# Designing a nanobody against a DUF1949 domain protein

The target is a DUF1949 domain-containing protein from Acetobacteraceae.

Target sequence: GGLVRAYGGTAAECLRTAPSRPLVPMCGLTFHCGFSEHALMRARLLAMDATIEAETFGADGVDLRITLPQAREEEARARITDITRGQAVIRVVEDPDPETH

Starting nanobody, numbered sequentially along the chain: QVQLVESGGGLVQAGGSLRLSCAASGITFSRYDMAWYRQDPGKQRALVARITEFGTTQYDDSVKGRFTISRDNAKNTVHLQMNSLKPEDTAVYYCNAENIFLGENYWGQGTQVTVSS

Here is the predicted structure of the unmutated complex.
């Protein structure tokens, strides 16, 4: 069919190359946006150095899964909220890339 | 421990219906994409239907209009309503839970669906 899930970036093969602990604390955010918002959303998130880990295309929009430094979470939330005019429900990924417990 | 337990499989005549259920434990269910896969003898598992944490659904072309995936986050269950069943739908069906950020994939033990002509 025409419905596709796209996994992030050219670096996907290399994501687990190094020690498990990153230099900077990271966070993950997931949300849904409409097709009309998608291109601007990608551009704005990539401009702040967020990594788009996955895009799942449905009938009425796109689920996005992103990672970025934890220090930039509030900024990313504000941009997502602005672009979606307050409609997006943004969820934090509980343990996006922590060292194993 | 993570467990996915399928039920609802069985023998049914062509044109009939079955409802598969999968009960999940040991995960924060609402944060996983849930799916049903099938496996034919001698073949790799193939995606039948997926429902994401936001309720976005995807279906294999061969089942569109006949099968419906749904989830109940309050009960930690995912279901596959299978209508207008055909002999070609005969397979073992597996429940799958995926969390892309954690790189986690969990599988149930499978439930047999057999559709007689």
């Amino acid at each position: 069919g025409g419905l596709v899930r796209a996994y992030g970036g050219t670096a996907a093969e290399c994501l687990r190359t190094a020690p498990s602990r990153p230099l900077v604390p990271m966070c993950g955010l997931t949300f849904h946006c409409g097709f009309s918002e998608h291109a601007l959303m990608r551009a704005r998130l990539l401009a702040m150095d967020a990594t788009i880990e996955a895009e799942t295309f449905g009938a009425d929009g796109v689920d996005l899964r992103i990672t970025l430094p934890q220090a930039r979470e509030e900024e990313a939330r504000a941009r997502i909220t602005d672009i979606t005019r307050g409609q997006a429900v943004i969820r934090v990924v509980e343990d996006p890339d922590p060292e194993t417990h | 421990q993570v467990q996915l337990v399928e039920s609802g499989g069985g023998l049914v005549q062509a044109g009939g219906s079955l409802r598969l259920s999968c009960a999940a434990s040991g995960i924060t269910f609402s944060r996983y994409d849930m799916a049903w896969y099938r496996q034919d003898p001698g073949k790799q598992r193939a995606l039948v239907a997926r429902i994401t944490e936001f309720g976005t659904t995807q279906y294999d072309d061969s089942v569109k209009g006949r099968f419906t995936i749904s989830r109940d986050n309050a009960k930690n269950t995912v279901h596959l309503q299978m209508n207008s069943l055909k002999p070609e739908d005969t397979a073992v069906y597996y429940c799958n839970a995926e969390n892309i950020f954690l790189g986690e994939n969990y599988w149930g033990q499978g439930t047999q669906v057999t559709v007689s002509s």

All structures and binding effects described here are computed, not measured.

## 1. L102R

In the starting design, which is the current lead, CDR3 residue Leu102 makes no lasting contact with the target. Is L102R an upgrade?

Prediction: No, a downgrade. The mutant has no reliable modelled pose, a result the contacts do not explain.

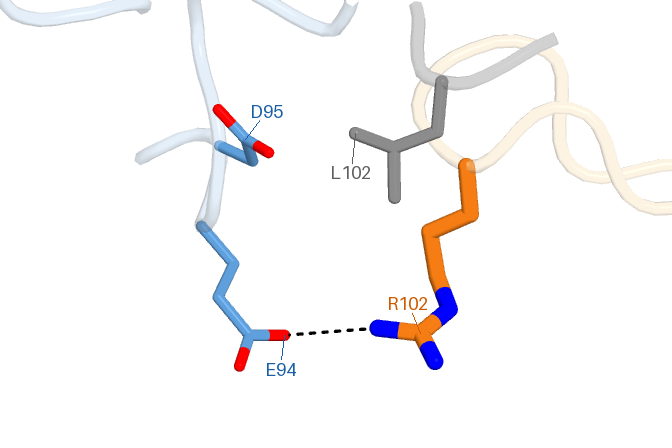
L102R near target Glu94 and Asp95, with the old side chain gray, the new one orange and target residues blue. Only one of the repeated predictions is pictured each time, with dashes for its possible hydrogen bonds; the text follows the consensus of the predictions, so the two can differ.

## 2. R31L

Arg31 in CDR1 hydrogen-bonds to the backbone of target Val92 and lies near the similarly charged target Arg91. With R31L, is binding tightened or loosened?

Prediction: Loosened, by the look of it. No convincing complex emerges. Leucine removes the charge repulsion but may lack the reach to hold this part of the target.

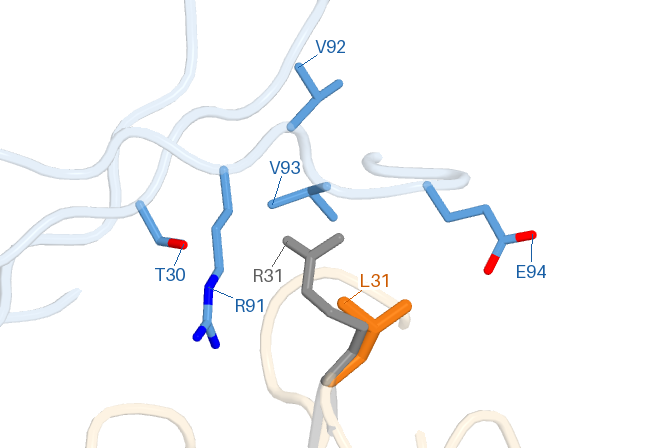
R31L overlaid on the earlier pose, near target Arg91 and Val92.

## 3. F54D

Phe54 in CDR2 rests against target Thr30, Phe31, Asp63 and Arg91. What is the verdict on F54D: tighter, looser or the same binding?

Prediction: Looser, with an uncertain pose. Aspartate probably gives up the ring's broad packing while bringing a negative charge close to target Asp63.

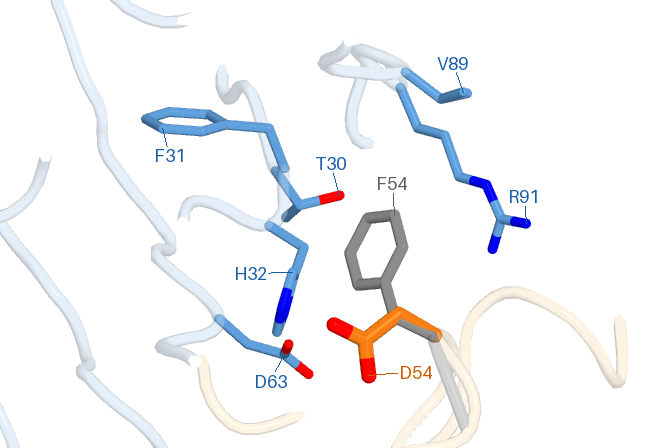
F54D overlaid on the earlier pose, near target Thr30, Phe31, Asp63 and Arg91.

## 4. N99Y

Asn99 in CDR3 has no persistent contact with the target. How does N99Y change binding?

Prediction: It boosts binding greatly, and this mutant becomes the current lead. Tyr99 hydrogen-bonds to the backbone of target Glu94 and lies against Glu94 and Pro96. The large ring with its polar tip likely spans a gap that asparagine cannot.

Elsewhere, binder Thr28 gains hydrogen bonds to target Asp97, while binder Glu53 loses its salt bridge to target Arg65.

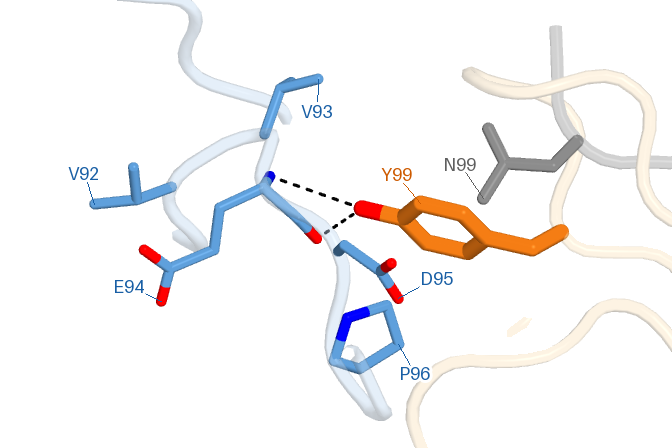
N99Y near target Val93, Glu94 and Pro96.

## 5. T28I

Thr28 in CDR1 hydrogen-bonds to target Asp97 and the backbone of target Pro96. Is the T28I mutant a stronger binder than the current lead, or a weaker one?

Prediction: A much weaker one, with no dependable pose. Isoleucine keeps threonine's branched shape but lacks its hydroxyl, which probably helps secure the target loop in this lead.

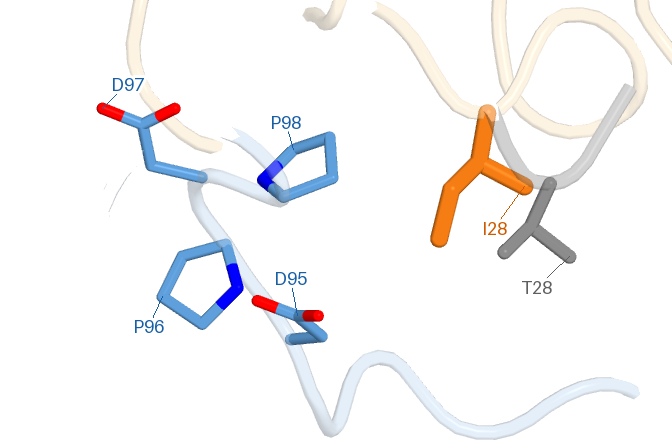
T28I near target Pro96 and Asp97.

## 6. R31G/Y32D/T52I/F101Y

In CDR1, Arg31 touches target Arg91, Val92 and Pro96, and Tyr32 touches Pro96 and Asp97. Thr52 in CDR2 hydrogen-bonds to target Asp63, while Phe101 in CDR3 leans on target Thr30, Arg65 and Val93. Should R31G/Y32D/T52I/F101Y bind worse than the current lead?

Prediction: Yes, far worse. The pose cannot be trusted. Lost CDR1 bulk and the missing hydroxyl at position 52 are plausible causes, but no single replacement can be blamed.

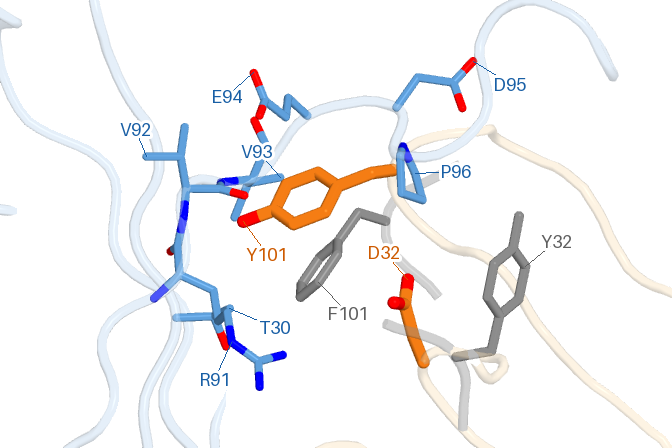
F101Y and Y32D overlaid on the earlier pose, near target Thr30, Val93 and Pro96.

## 7. F101E

Binder Phe101 sits against target Thr30, Arg65 and Val93. Is F101E an upgrade?

Prediction: No, a large downgrade, with no credible pose. Although target Arg65 offers an opposite charge, the site seems to favor nonpolar packing, perhaps against valine and the hydrocarbon stem of that arginine.

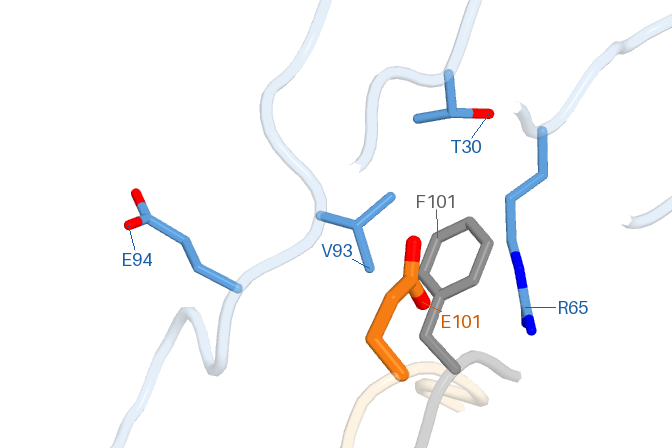
F101E overlaid on the earlier pose, near target Thr30, Arg65 and Val93.

## 8. I27D/T28E/L102M/Y106M

In CDR1, Ile27 grazes target Asp97, and Thr28 hydrogen-bonds to Pro96 and Asp97. In CDR3, Leu102 rests on target Asp95, and Tyr106 hydrogen-bonds to target His101. Does I27D/T28E/L102M/Y106M tighten or loosen binding?

Prediction: It appears to loosen it sharply, leaving the pose unresolved. The new carboxylates may be repelled by the acidic target loop, though the methionines could also contribute.

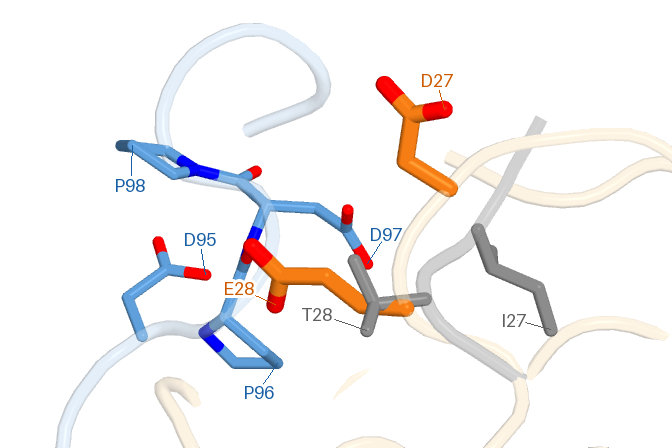
T28E and I27D overlaid on the earlier pose, near target Asp95, Pro96 and Asp97.

## 9. R31Y/Y59R/L102R/E104L

Binder Arg31 contacts target Arg91, Val92 and Pro96, while Tyr59 in CDR2 has no regular partner. Binder Leu102 and Glu104 rest on target Asp95 and His101, respectively. Is binding tighter, looser or the same with R31Y/Y59R/L102R/E104L?

Prediction: Tighter, so this mutant is the new lead. Tyr31 lies against target Arg91 without the charge repulsion. Arg102 forms a salt bridge with target Asp97 and packs along Pro96 to Pro98. Arg59 and Leu104 only brush target Leu3 and Pro98, respectively. Binder Glu53 regains its salt bridge to target Arg65, while binder Thr28 lets go of Asp97.

Better charge matching may help, but the credit cannot be divided. L102R alone hurts the starting design, so its effect may depend on the surrounding residues.

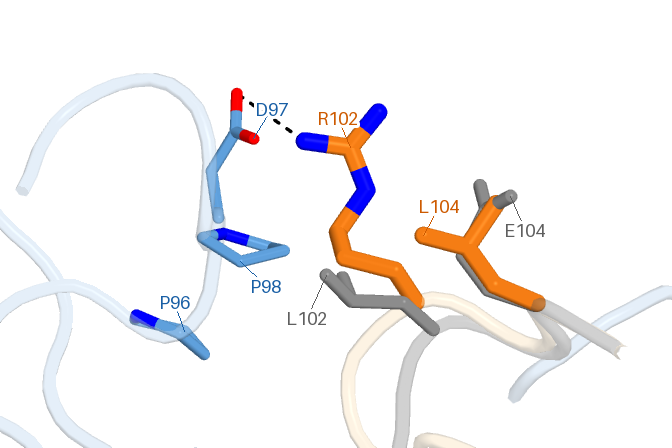
L102R and E104L near target Pro96, Asp97 and Pro98, with the old binder overlaid on the new pose.

## 10. Y31N

Binder Tyr31 lies against target Arg91. What does Y31N do to binding?

Prediction: It erodes binding severely, and no reliable pose remains. An aromatic ring suits arginine's flat, charged end, whereas asparagine is probably too small to cover it. This fits the earlier loss with leucine.

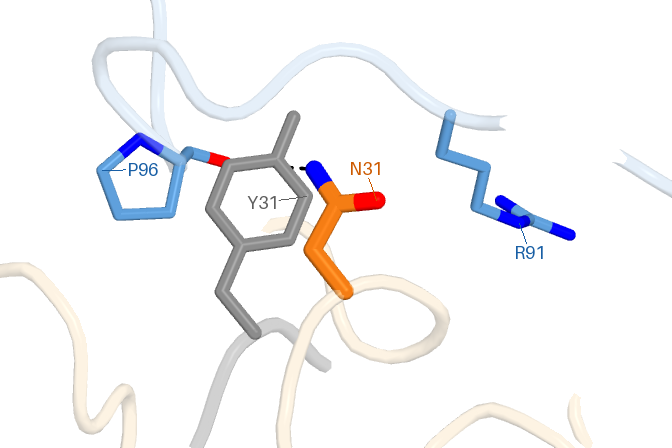
Y31N near target Arg91 and Pro96.

## 11. F101L

Binder Phe101 now touches target Gly28, Arg65, Thr67 and Pro96. Which better describes the F101L mutant: a stronger binder than the current lead, or a weaker one?

Prediction: A much stronger binder, and it takes over as lead. Leu101 nestles against target Gly28, Glu53, Arg65 and Val93. Unlike glutamate, leucine keeps the position nonpolar, and its smaller size may let the loop settle more snugly.

Binder Glu53 gains a hydrogen bond to target Thr30, and binder Tyr99 gains one to target Arg91. Binder Arg102 loses its salt bridge to target Asp97, so that pairing appears dispensable.

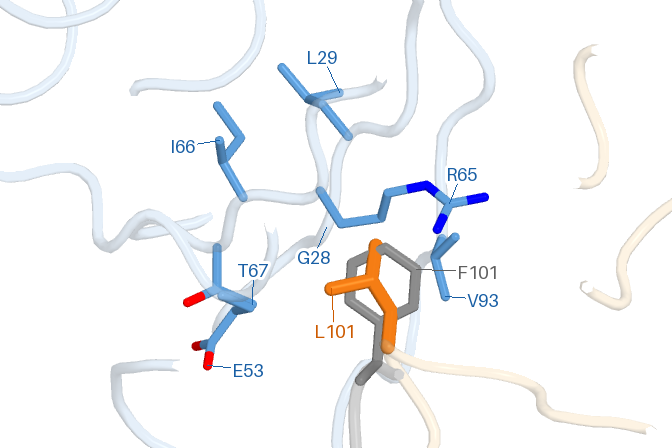
F101L near target Gly28, Glu53, Arg65 and Val93.

## 12. Y31R/E98D/L101F/R102L

Binder Tyr31 rests on target Arg91. In CDR3, Glu98 forms a salt bridge with target Arg5 and a hydrogen bond with Tyr7. Leu101 touches target Gly28, Glu53, Arg65 and Val93, and Arg102 also touches Val93. Should Y31R/E98D/L101F/R102L bind worse than the current lead?

Prediction: Yes, much worse. The pose shifts, and the shorter Asp98 holds no lasting contact. Arg31 again faces the positive charge of target Arg91, Phe101 sits on target Thr30, Arg65 and Val93, and Leu102 meets target Asp95.

Binder Thr28 recovers hydrogen bonds to the target loop, but binder Asp33 loses its salt bridge to target Arg5. The weakened hold on Arg5 and the return of phenylalanine may both matter, though neither is tested separately here.

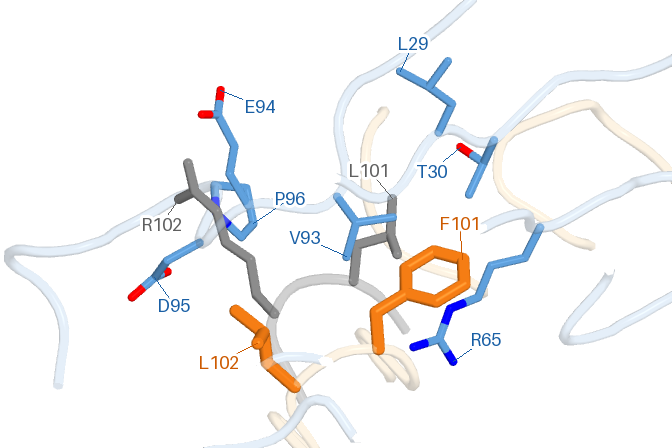
L101F and R102L near target Thr30, Arg65, Val93 and Asp95.

## 13. T56V

Binder Thr56, in CDR2, touches target Asp63 and hydrogen-bonds to it. Is T56V an upgrade?

Prediction: No, a steep downgrade, with an uncertain pose. Valine is nearly the same shape but has a methyl in place of the hydroxyl, which points to the hydrogen bond as the important feature.

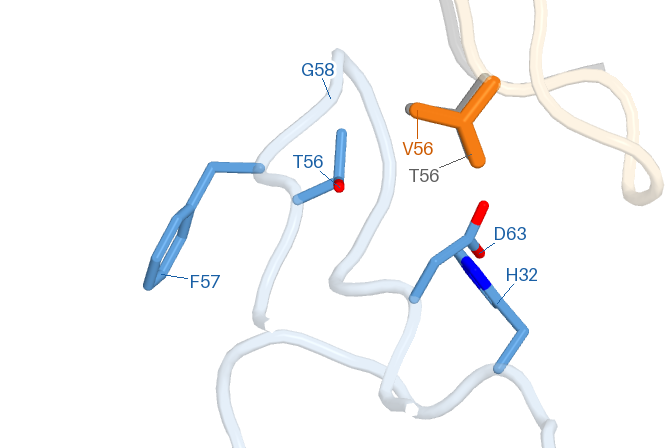
T56V near target His32, Thr56 and Asp63.

## 14. Y31L/R50M/T57N/L101S

Binder Tyr31 contacts target Arg91, and Leu101 contacts target Gly28, Glu53, Arg65 and Val93. In CDR2, Arg50 lies against target Arg5 despite their like charges, and Thr57 skims target Gly58. With Y31L/R50M/T57N/L101S, is binding tightened or loosened?

Prediction: Greatly loosened, it seems, with no convincing complex. Losing the ring at position 31 and nonpolar bulk at 101 would fit earlier mutants, but the individual effects cannot be separated.

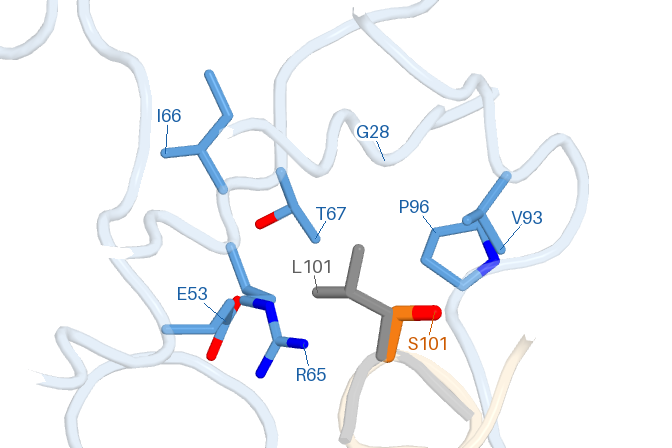
L101S overlaid on the earlier pose, near target Gly28, Glu53, Arg65 and Val93.

## 15. F54P

Binder Phe54 covers target Thr30, Phe31, His32 and Asp63. What is the verdict on F54P: tighter, looser or the same?

Prediction: Far looser, with no trustworthy pose. Like aspartate, proline probably cannot replace the aromatic surface, and its constrained backbone may also distort CDR2.

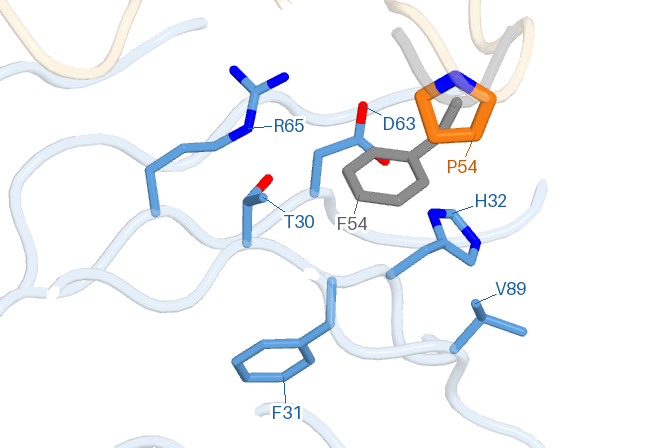
F54P overlaid on the earlier pose, near target Thr30, Phe31, His32 and Asp63.

## 16. R50W/E98S/I100A/L104Y

Binder Arg50 lies against target Arg5, and binder Glu98 bonds to Arg5 and Tyr7. In CDR3, Ile100 touches target Ala54 and Arg65, while Leu104 has no consistent contact. How does R50W/E98S/I100A/L104Y change binding?

Prediction: It erodes binding heavily, and the pose is unresolved. Serine cannot make the salt bridge, alanine offers less packing, and tryptophan may crowd target Arg5. Any of these could contribute.

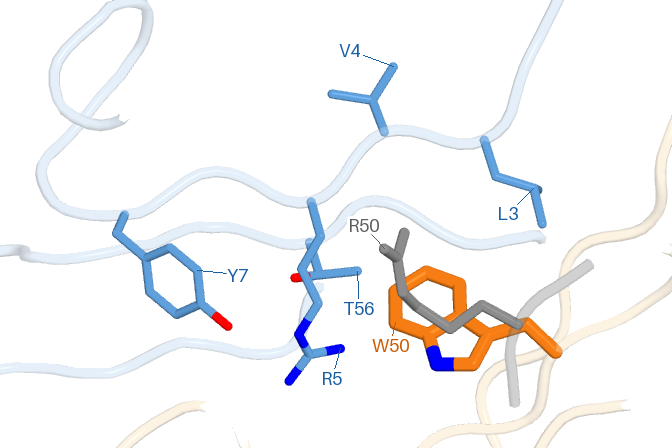
R50W near target Leu3, Arg5 and Tyr7.

## What does this target want from a binder?

The best design is the mutant from trial 11, which carries R31Y/Y59R/N99Y/F101L/L102R/E104L. It has a confidently modelled interface and is predicted to bind far better than the starting nanobody.

Final sequence: QVQLVESGGGLVQAGGSLRLSCAASGITFSYYDMAWYRQDPGKQRALVARITEFGTTQRDDSVKGRFTISRDNAKNTVHLQMNSLKPEDTAVYYCNAEYILRGLNYWGQGTQVTVSS

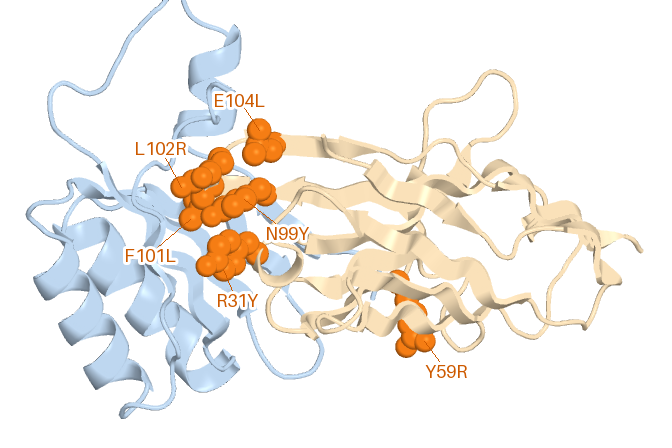
The final complex, with the target pale blue, the binder pale orange and side chains that differ from the start as orange spheres.

The predictions favor aromatic rings at binder positions 31, 54 and 99. Tyr31 and Tyr99 engage target Arg91, and Phe54 covers target Thr30 to His32. Position 101 does best with a compact nonpolar leucine beside target Arg65 and Val93, and position 56 needs a hydroxyl for target Asp63.

The modelled interface also relies on acidic binder residues meeting the target's arginines: Asp33 with Arg5 and Arg65, Glu53 with Arg65 and Arg91, and Glu98 with Arg5. Binder Thr52 bonds to target Asp63, Gln58 bonds to the target backbone, and Ile100 adds packing. None of these is replaced alone, so their individual importance is less certain.

The predictions argue against small side chains at binder positions 31 and 54, a negative charge at 54 or 101, and nonpolar substitutes for Thr56. Contacts with the target's Asp97 loop matter less consistently, since the best design gives up the bonds to Asp97 that earlier leads make.